The target is S-adenosylmethionine decarboxylase from Leptolyngbyaceae.

Target sequence: MSGASVSPALTLPAAGTLWSRDACCKTPLRVTIHSHHLAAILPVTGAIATASSTELLRLLREAVQQAGLDAVGDLATTFEPQGVSVVLILKESHVALHVWPECNKVSVDIHVCDYHQNNLPKAENLAERLTLMLTGRRDRSGWSYLGLKG

Starting binder: QSLLSDEEEAELALELLAFIMEYGEAKGDPDKGRREAIRSAEDMARDFERDGNLIAANTMRARAEQLRRQ

Every structure here is computed, and every verdict on binding comes from prediction rather than measurement.

The first design substitutes Phe19→Ile in the binder's first helix, where the ring rests against the target's Ala47, Ile48, Ala51, Glu55 and Leu59. The change seems to hurt predicted binding. No reliable placement emerges for the binder, perhaps because the shorter, branched isoleucine cannot span this mostly nonpolar patch.

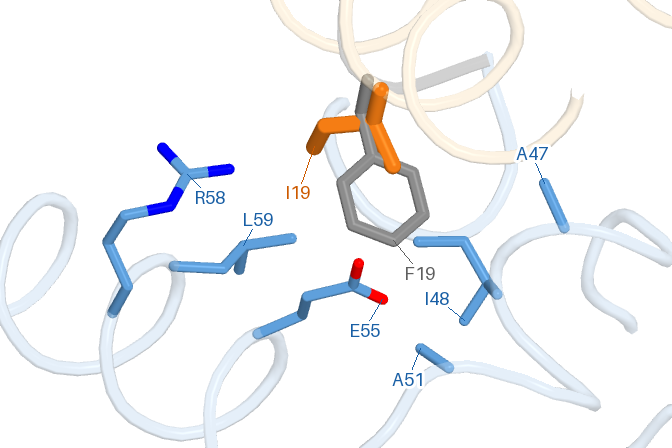
Phe19→Ile near the target's Ala47, Ile48, Ala51, Glu55 and Leu59, with the old side chain gray, the new one orange and target residues blue. In every panel, a dashed line is a polar contact in that particular model; the discussion ignores those that don't recur across predictions.

On the same helix, Leu12→Gly removes a side chain lying against the target's Arg129, Leu132 and Met133. In this binder, it reduces predicted binding. The docking becomes uncertain. Glycine probably leaves a greasy surface uncovered, and it also tends to loosen helices.

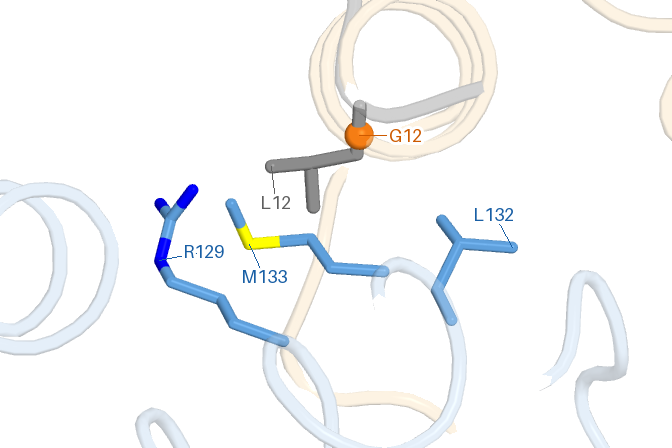
Leu12→Gly beside the target's Arg129, Leu132 and Met133.

Glu9→Ile replaces a first-helix residue that touches the target's Leu132 and forms a salt bridge, a pairing of opposite charges, with its Arg138. The complex is predicted to form far less readily. No dependable arrangement is found, plausibly because isoleucine offers the arginine no polar partner.

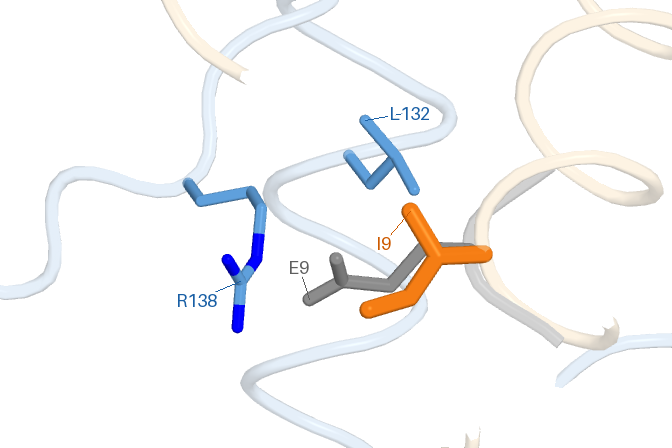
Glu9→Ile with the target's Leu132 and Arg138.

Glu15→Lys reverses a first-helix charge that sits near the target's Glu62. The change seems to help predicted binding. The lysine leans on Glu62 and forms a salt bridge with it, so the likely gain is repulsion turned into attraction. This design becomes the current lead.

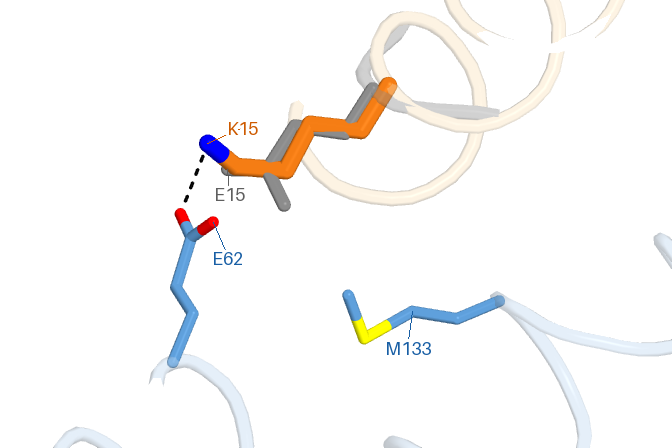
Glu15→Lys near the target's Glu62 and Met133.

Phe19→Glu puts an acid in place of the ring that covers the target's Ala47, Ile48, Ala51 and Glu55. In the current lead, it sharply reduces predicted binding. The binder has no convincing placement. Burying a charge on nonpolar surface is probably costly, especially beside the negative Glu55.

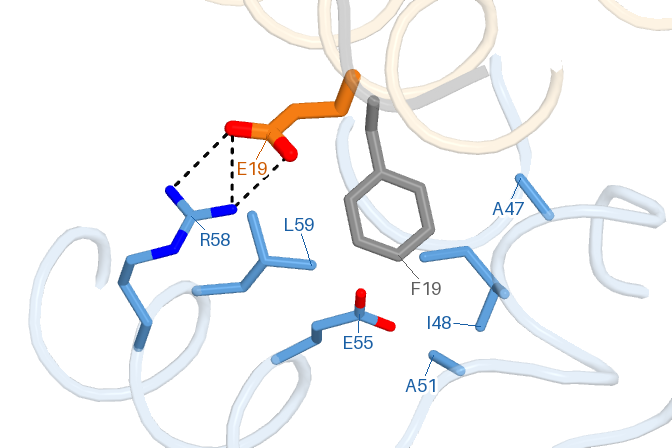
Phe19→Glu among the target's Ala47, Ile48, Ala51, Glu55 and Leu59.

Further along the first helix, Tyr23→Asn replaces a ring that contacts the target's Ala47 and Thr50 and hydrogen-bonds to the latter. The complex is predicted to form far more readily. Asparagine keeps the Ala47 contact and hydrogen-bonds to the target's Glu55, while the binder's Ile20 reaches Ala47 and its Lys27 bonds to Thr50. A smaller residue may let the helix settle closer. The current lead now carries Lys15 and Asn23.

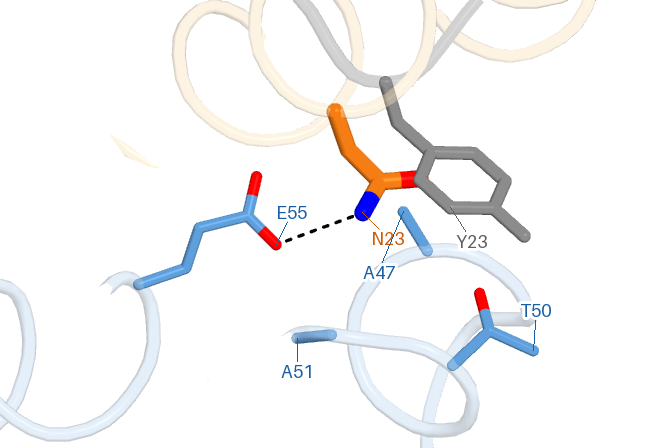
Tyr23→Asn with the target's Ala47, Thr50, Ala51 and Glu55.

Leu12→Glu places a charge where leucine meets the target's Arg129, Leu132 and Met133. The change seems to hurt predicted binding badly. No trustworthy docking results, despite the nearby arginine. Together with the glycine result, this suggests that the site needs nonpolar bulk.

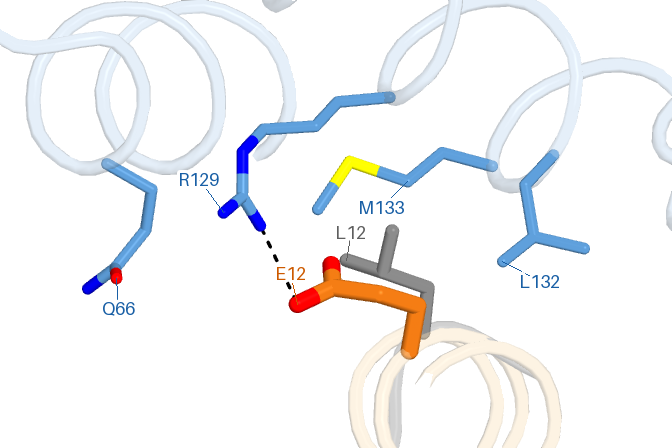
Leu12→Glu near the target's Gln66, Arg129, Leu132 and Met133.

Leu16→Ala trims a first-helix side chain that touches the target's Ile48 and Met133. In this binder, it boosts predicted binding. Alanine keeps only Met133, but the binder's Asn23 gains hydrogen bonds to the target's Thr50 and Ala47 backbone, and its Asp43 meets the target's Arg137. The binder's Glu8 loses a salt bridge and its Glu9 some packing, so relieved crowding may be allowing a better overall fit. Ala16 joins the current lead.

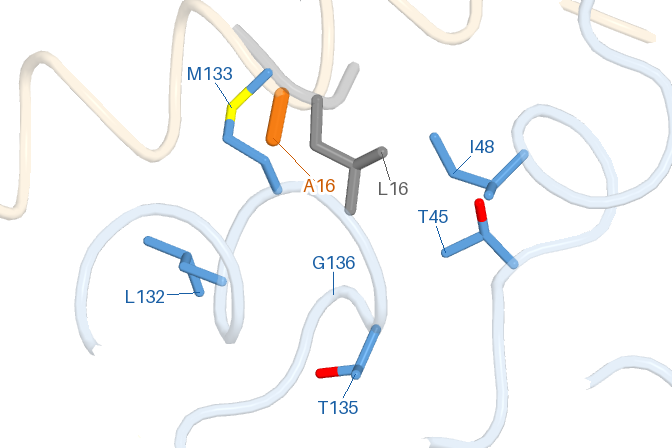
Leu16→Ala near the target's Ile48, Leu132 and Met133.

Asp31→Glu lengthens a residue in the binder's second helix that has no lasting contact with the target. The complex is expected to form about as readily as before. Glutamate also stays clear of the target, which likely explains the indifference, and the current lead keeps Asp31.

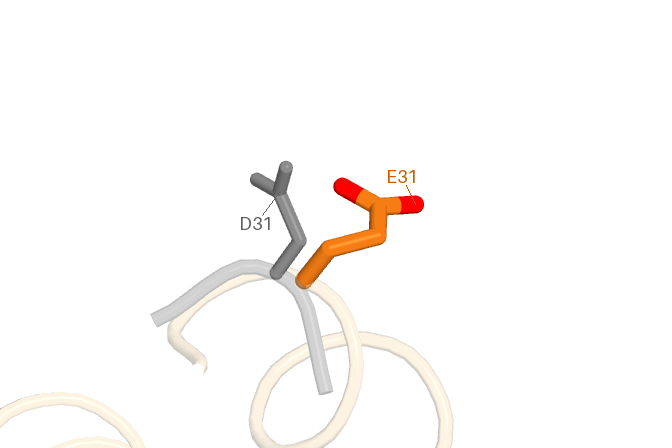
Asp31→Glu, with no target residue close enough to draw.

Also in the second helix, Met44→Ser shortens a side chain that lies against the target's Leu132 and Gly136. The change seems to hurt predicted binding severely. Serine hydrogen-bonds to the Gly136 backbone but leaves Leu132. The binder's Glu8 and Glu9 regain contacts, while its Asn23 loses its bonds to the target's Ala47 and Thr50. The new hydrogen bond apparently cannot replace nonpolar packing.

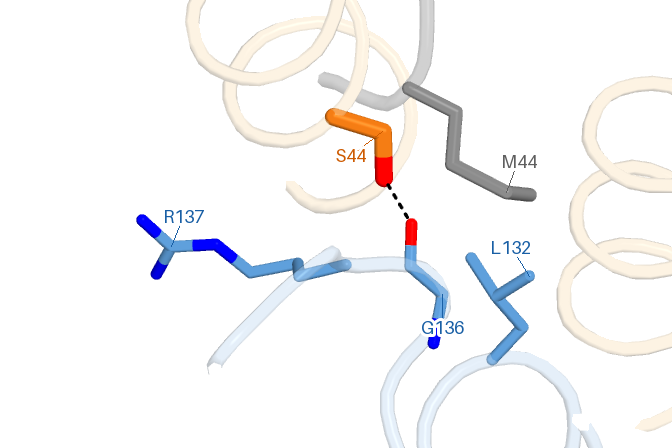
Met44→Ser with the target's Leu132, Gly136 and Arg137.

Met44→Arg offers a long, charged side chain to the same target residues, Leu132 and Gly136. It greatly reduces predicted binding. Arginine touches only Gly136, and the binder's Asp43 and Asp47 lose their packing against the target's Arg137 and Arg138. Both replacements give up Leu132, suggesting that methionine's greasy character matters beyond its length.

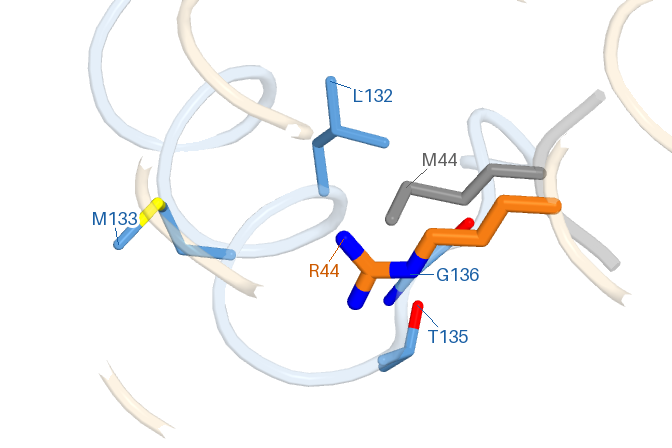
Met44→Arg near the target's Leu132, Met133 and Gly136.

Phe19→Leu exchanges the ring for a smaller nonpolar group at the target's Ala47, Ile48, Ala51, Glu55 and Leu59. The complex is predicted to form much less readily. Leucine reaches only Ala47 and Leu59, and the binder's neighboring Lys15, Ile20 and Asn23 each lose a contact. As with isoleucine, being hydrophobic seems insufficient without the ring's breadth.

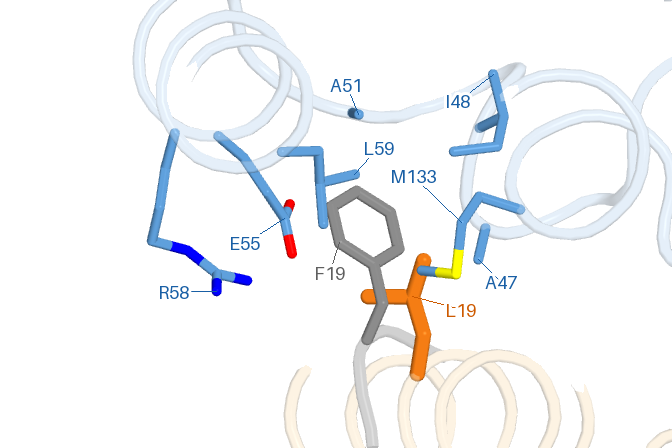
Phe19→Leu among the target's Ala47, Ile48, Ala51, Glu55 and Leu59.

In the binder's opening loop, Leu3→Pro replaces a residue that touches the target's Glu124 and Asn125 and hydrogen-bonds through its backbone to Glu128. The change seems to do little to predicted binding. Proline, which has no backbone amide hydrogen, only grazes Glu128, and the binder's Ser2 loses its bond to that residue. These edge contacts appear dispensable, though the current lead retains Leu3.

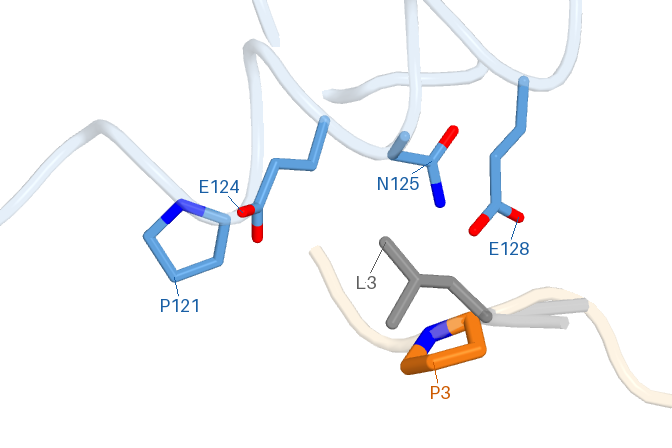
Leu3→Pro beside the target's Pro121, Glu124, Asn125 and Glu128.

Glu9→Arg reverses a charge that now sits near the target's Glu128 while pairing with its Arg138. In this binder, it strongly reduces predicted binding. The new arginine pairs with Glu128 but brings a positive charge close to Arg138, and the binder's opening loop loses contacts. The two salt bridges are apparently not interchangeable, with Arg138 the partner to satisfy.

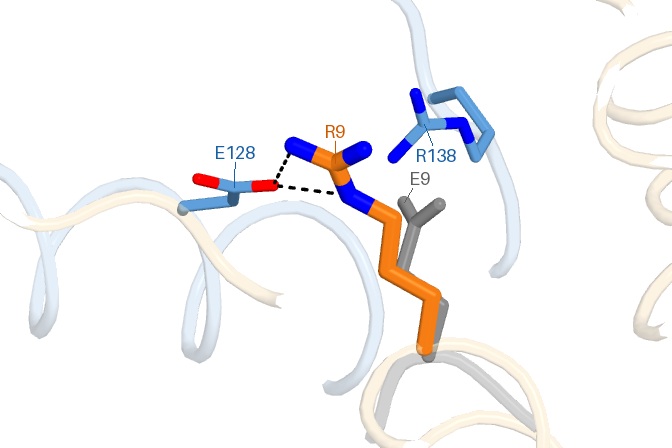
Glu9→Arg with the target's Glu128 and Arg138.

Asn23→Leu removes an amide that hydrogen-bonds to the target's Thr50, Glu55 and Ala47 backbone. The complex is expected to form just about as readily. Leucine instead nestles against the target's Ala47, Ile48, Ala51 and Glu55, while the binder's Phe19 trades Ala47 and Ala51 for Met133. Packing seems to compensate for the hydrogen bonds, so asparagine's advantage over tyrosine may lie mainly in size. The current lead keeps Asn23.

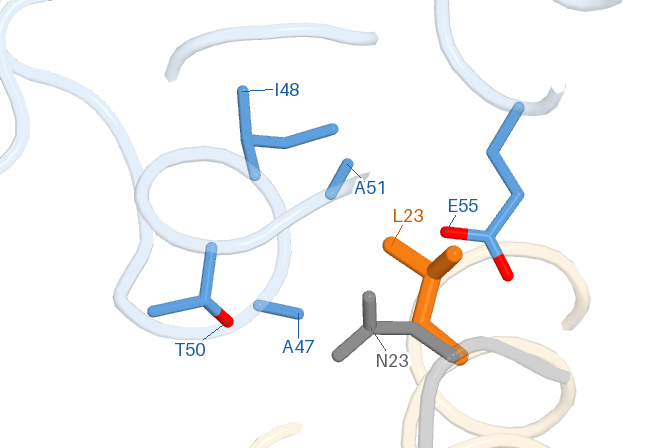
Asn23→Leu with the target's Ala47, Ile48, Thr50, Ala51 and Glu55.

Ala26→Met enlarges a first-helix residue that just brushes the target's Glu55. The change seems to hurt predicted binding considerably. Methionine presses against Glu55, the binder shifts position, and its Asn23 loses the hydrogen bond to that glutamate. There is probably too little room for the longer side chain.

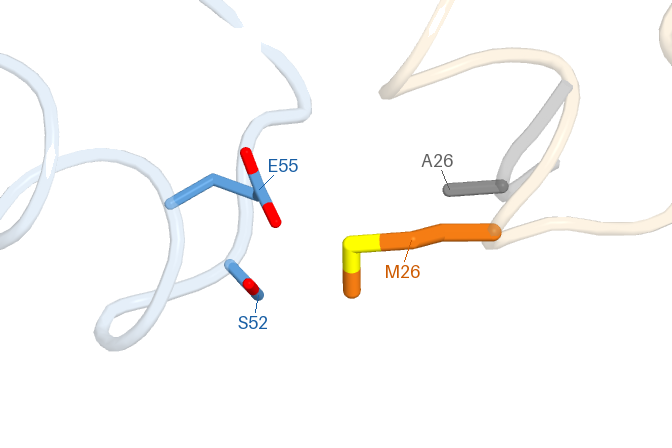
Ala26→Met near the target's Ser52 and Glu55.

Glu22→Ser removes the first helix's salt bridge to the target's Arg58. It does not appreciably alter predicted binding. Serine makes only glancing contact with the target's Glu55 and Arg58. The bridge may be worth little because water competes for exposed charges. The current lead keeps Glu22.

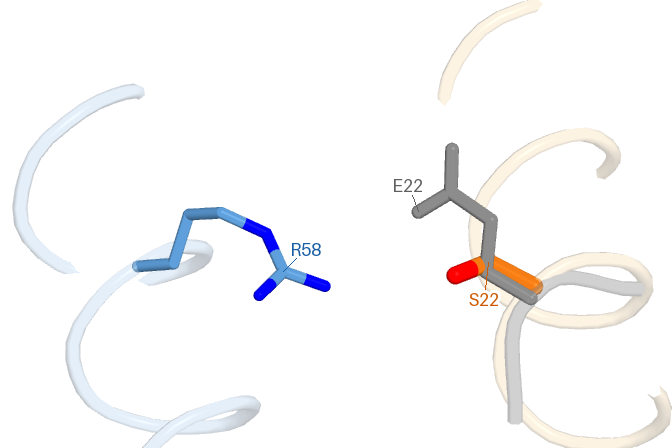
Glu22→Ser beside the target's Arg58.

Glu9→Gln neutralizes the residue that pairs with the target's Arg138 and lies near its Glu128. The complex is predicted to form about as readily as before. Glutamine hydrogen-bonds to Arg138 and avoids the like charge at Glu128, though the binder's Asp51 loses its packing against Arg138. Set beside isoleucine and arginine, this suggests that accepting a hydrogen bond matters more than carrying a negative charge. The current lead keeps Glu9.

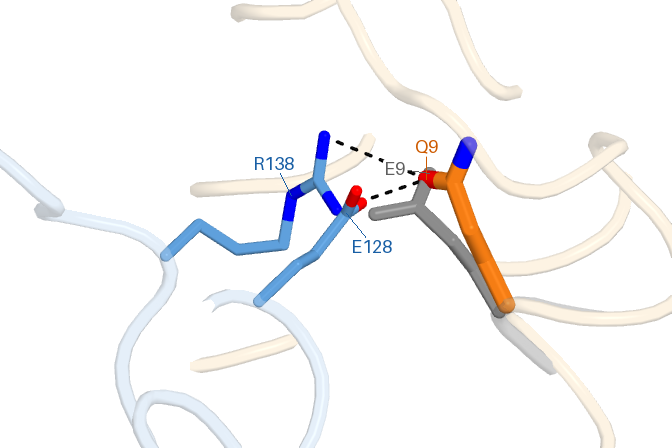
Glu9→Gln with the target's Glu128 and Arg138.

The best design overall carries Glu15→Lys, Leu16→Ala and Tyr23→Asn. Its interface is confidently modelled, and its predicted binding is far better than that of the starting binder.

Final binder: QSLLSDEEEAELALKALAFIMENGEAKGDPDKGRREAIRSAEDMARDFERDGNLIAANTMRARAEQLRRQ

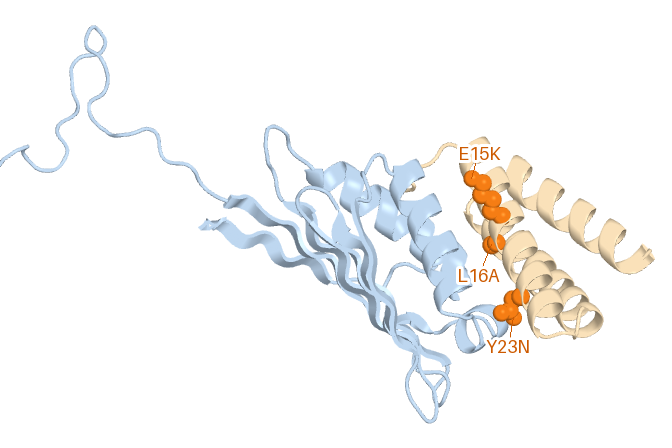
The whole final complex, with the target pale blue, the binder pale orange and the side chains that differ from the start as orange spheres.

The predictions favor nonpolar anchors on two patches of this target. The binder's Phe19 spreads its ring over the patch around Ala47, Ile48, Ala51 and Leu59, while its Leu12 and Met44 together cover the patch around Leu132 and Met133. Around these anchors, the target's Glu62 favors a positive partner at binder position 15, and its Arg138 favors a hydrogen-bond acceptor, glutamate or glutamine, at position 9.

Modest size is favored elsewhere on the binder's first helix: alanine at 16 and 26, and asparagine or leucine rather than tyrosine at 23. Positions 3, 22 and 31 tolerate the substitutions tried. The predictions argue against shrinking or charging the anchors, facing Arg138 with a greasy or positive residue at position 9, and adding bulk beside the target's Glu55 at position 26.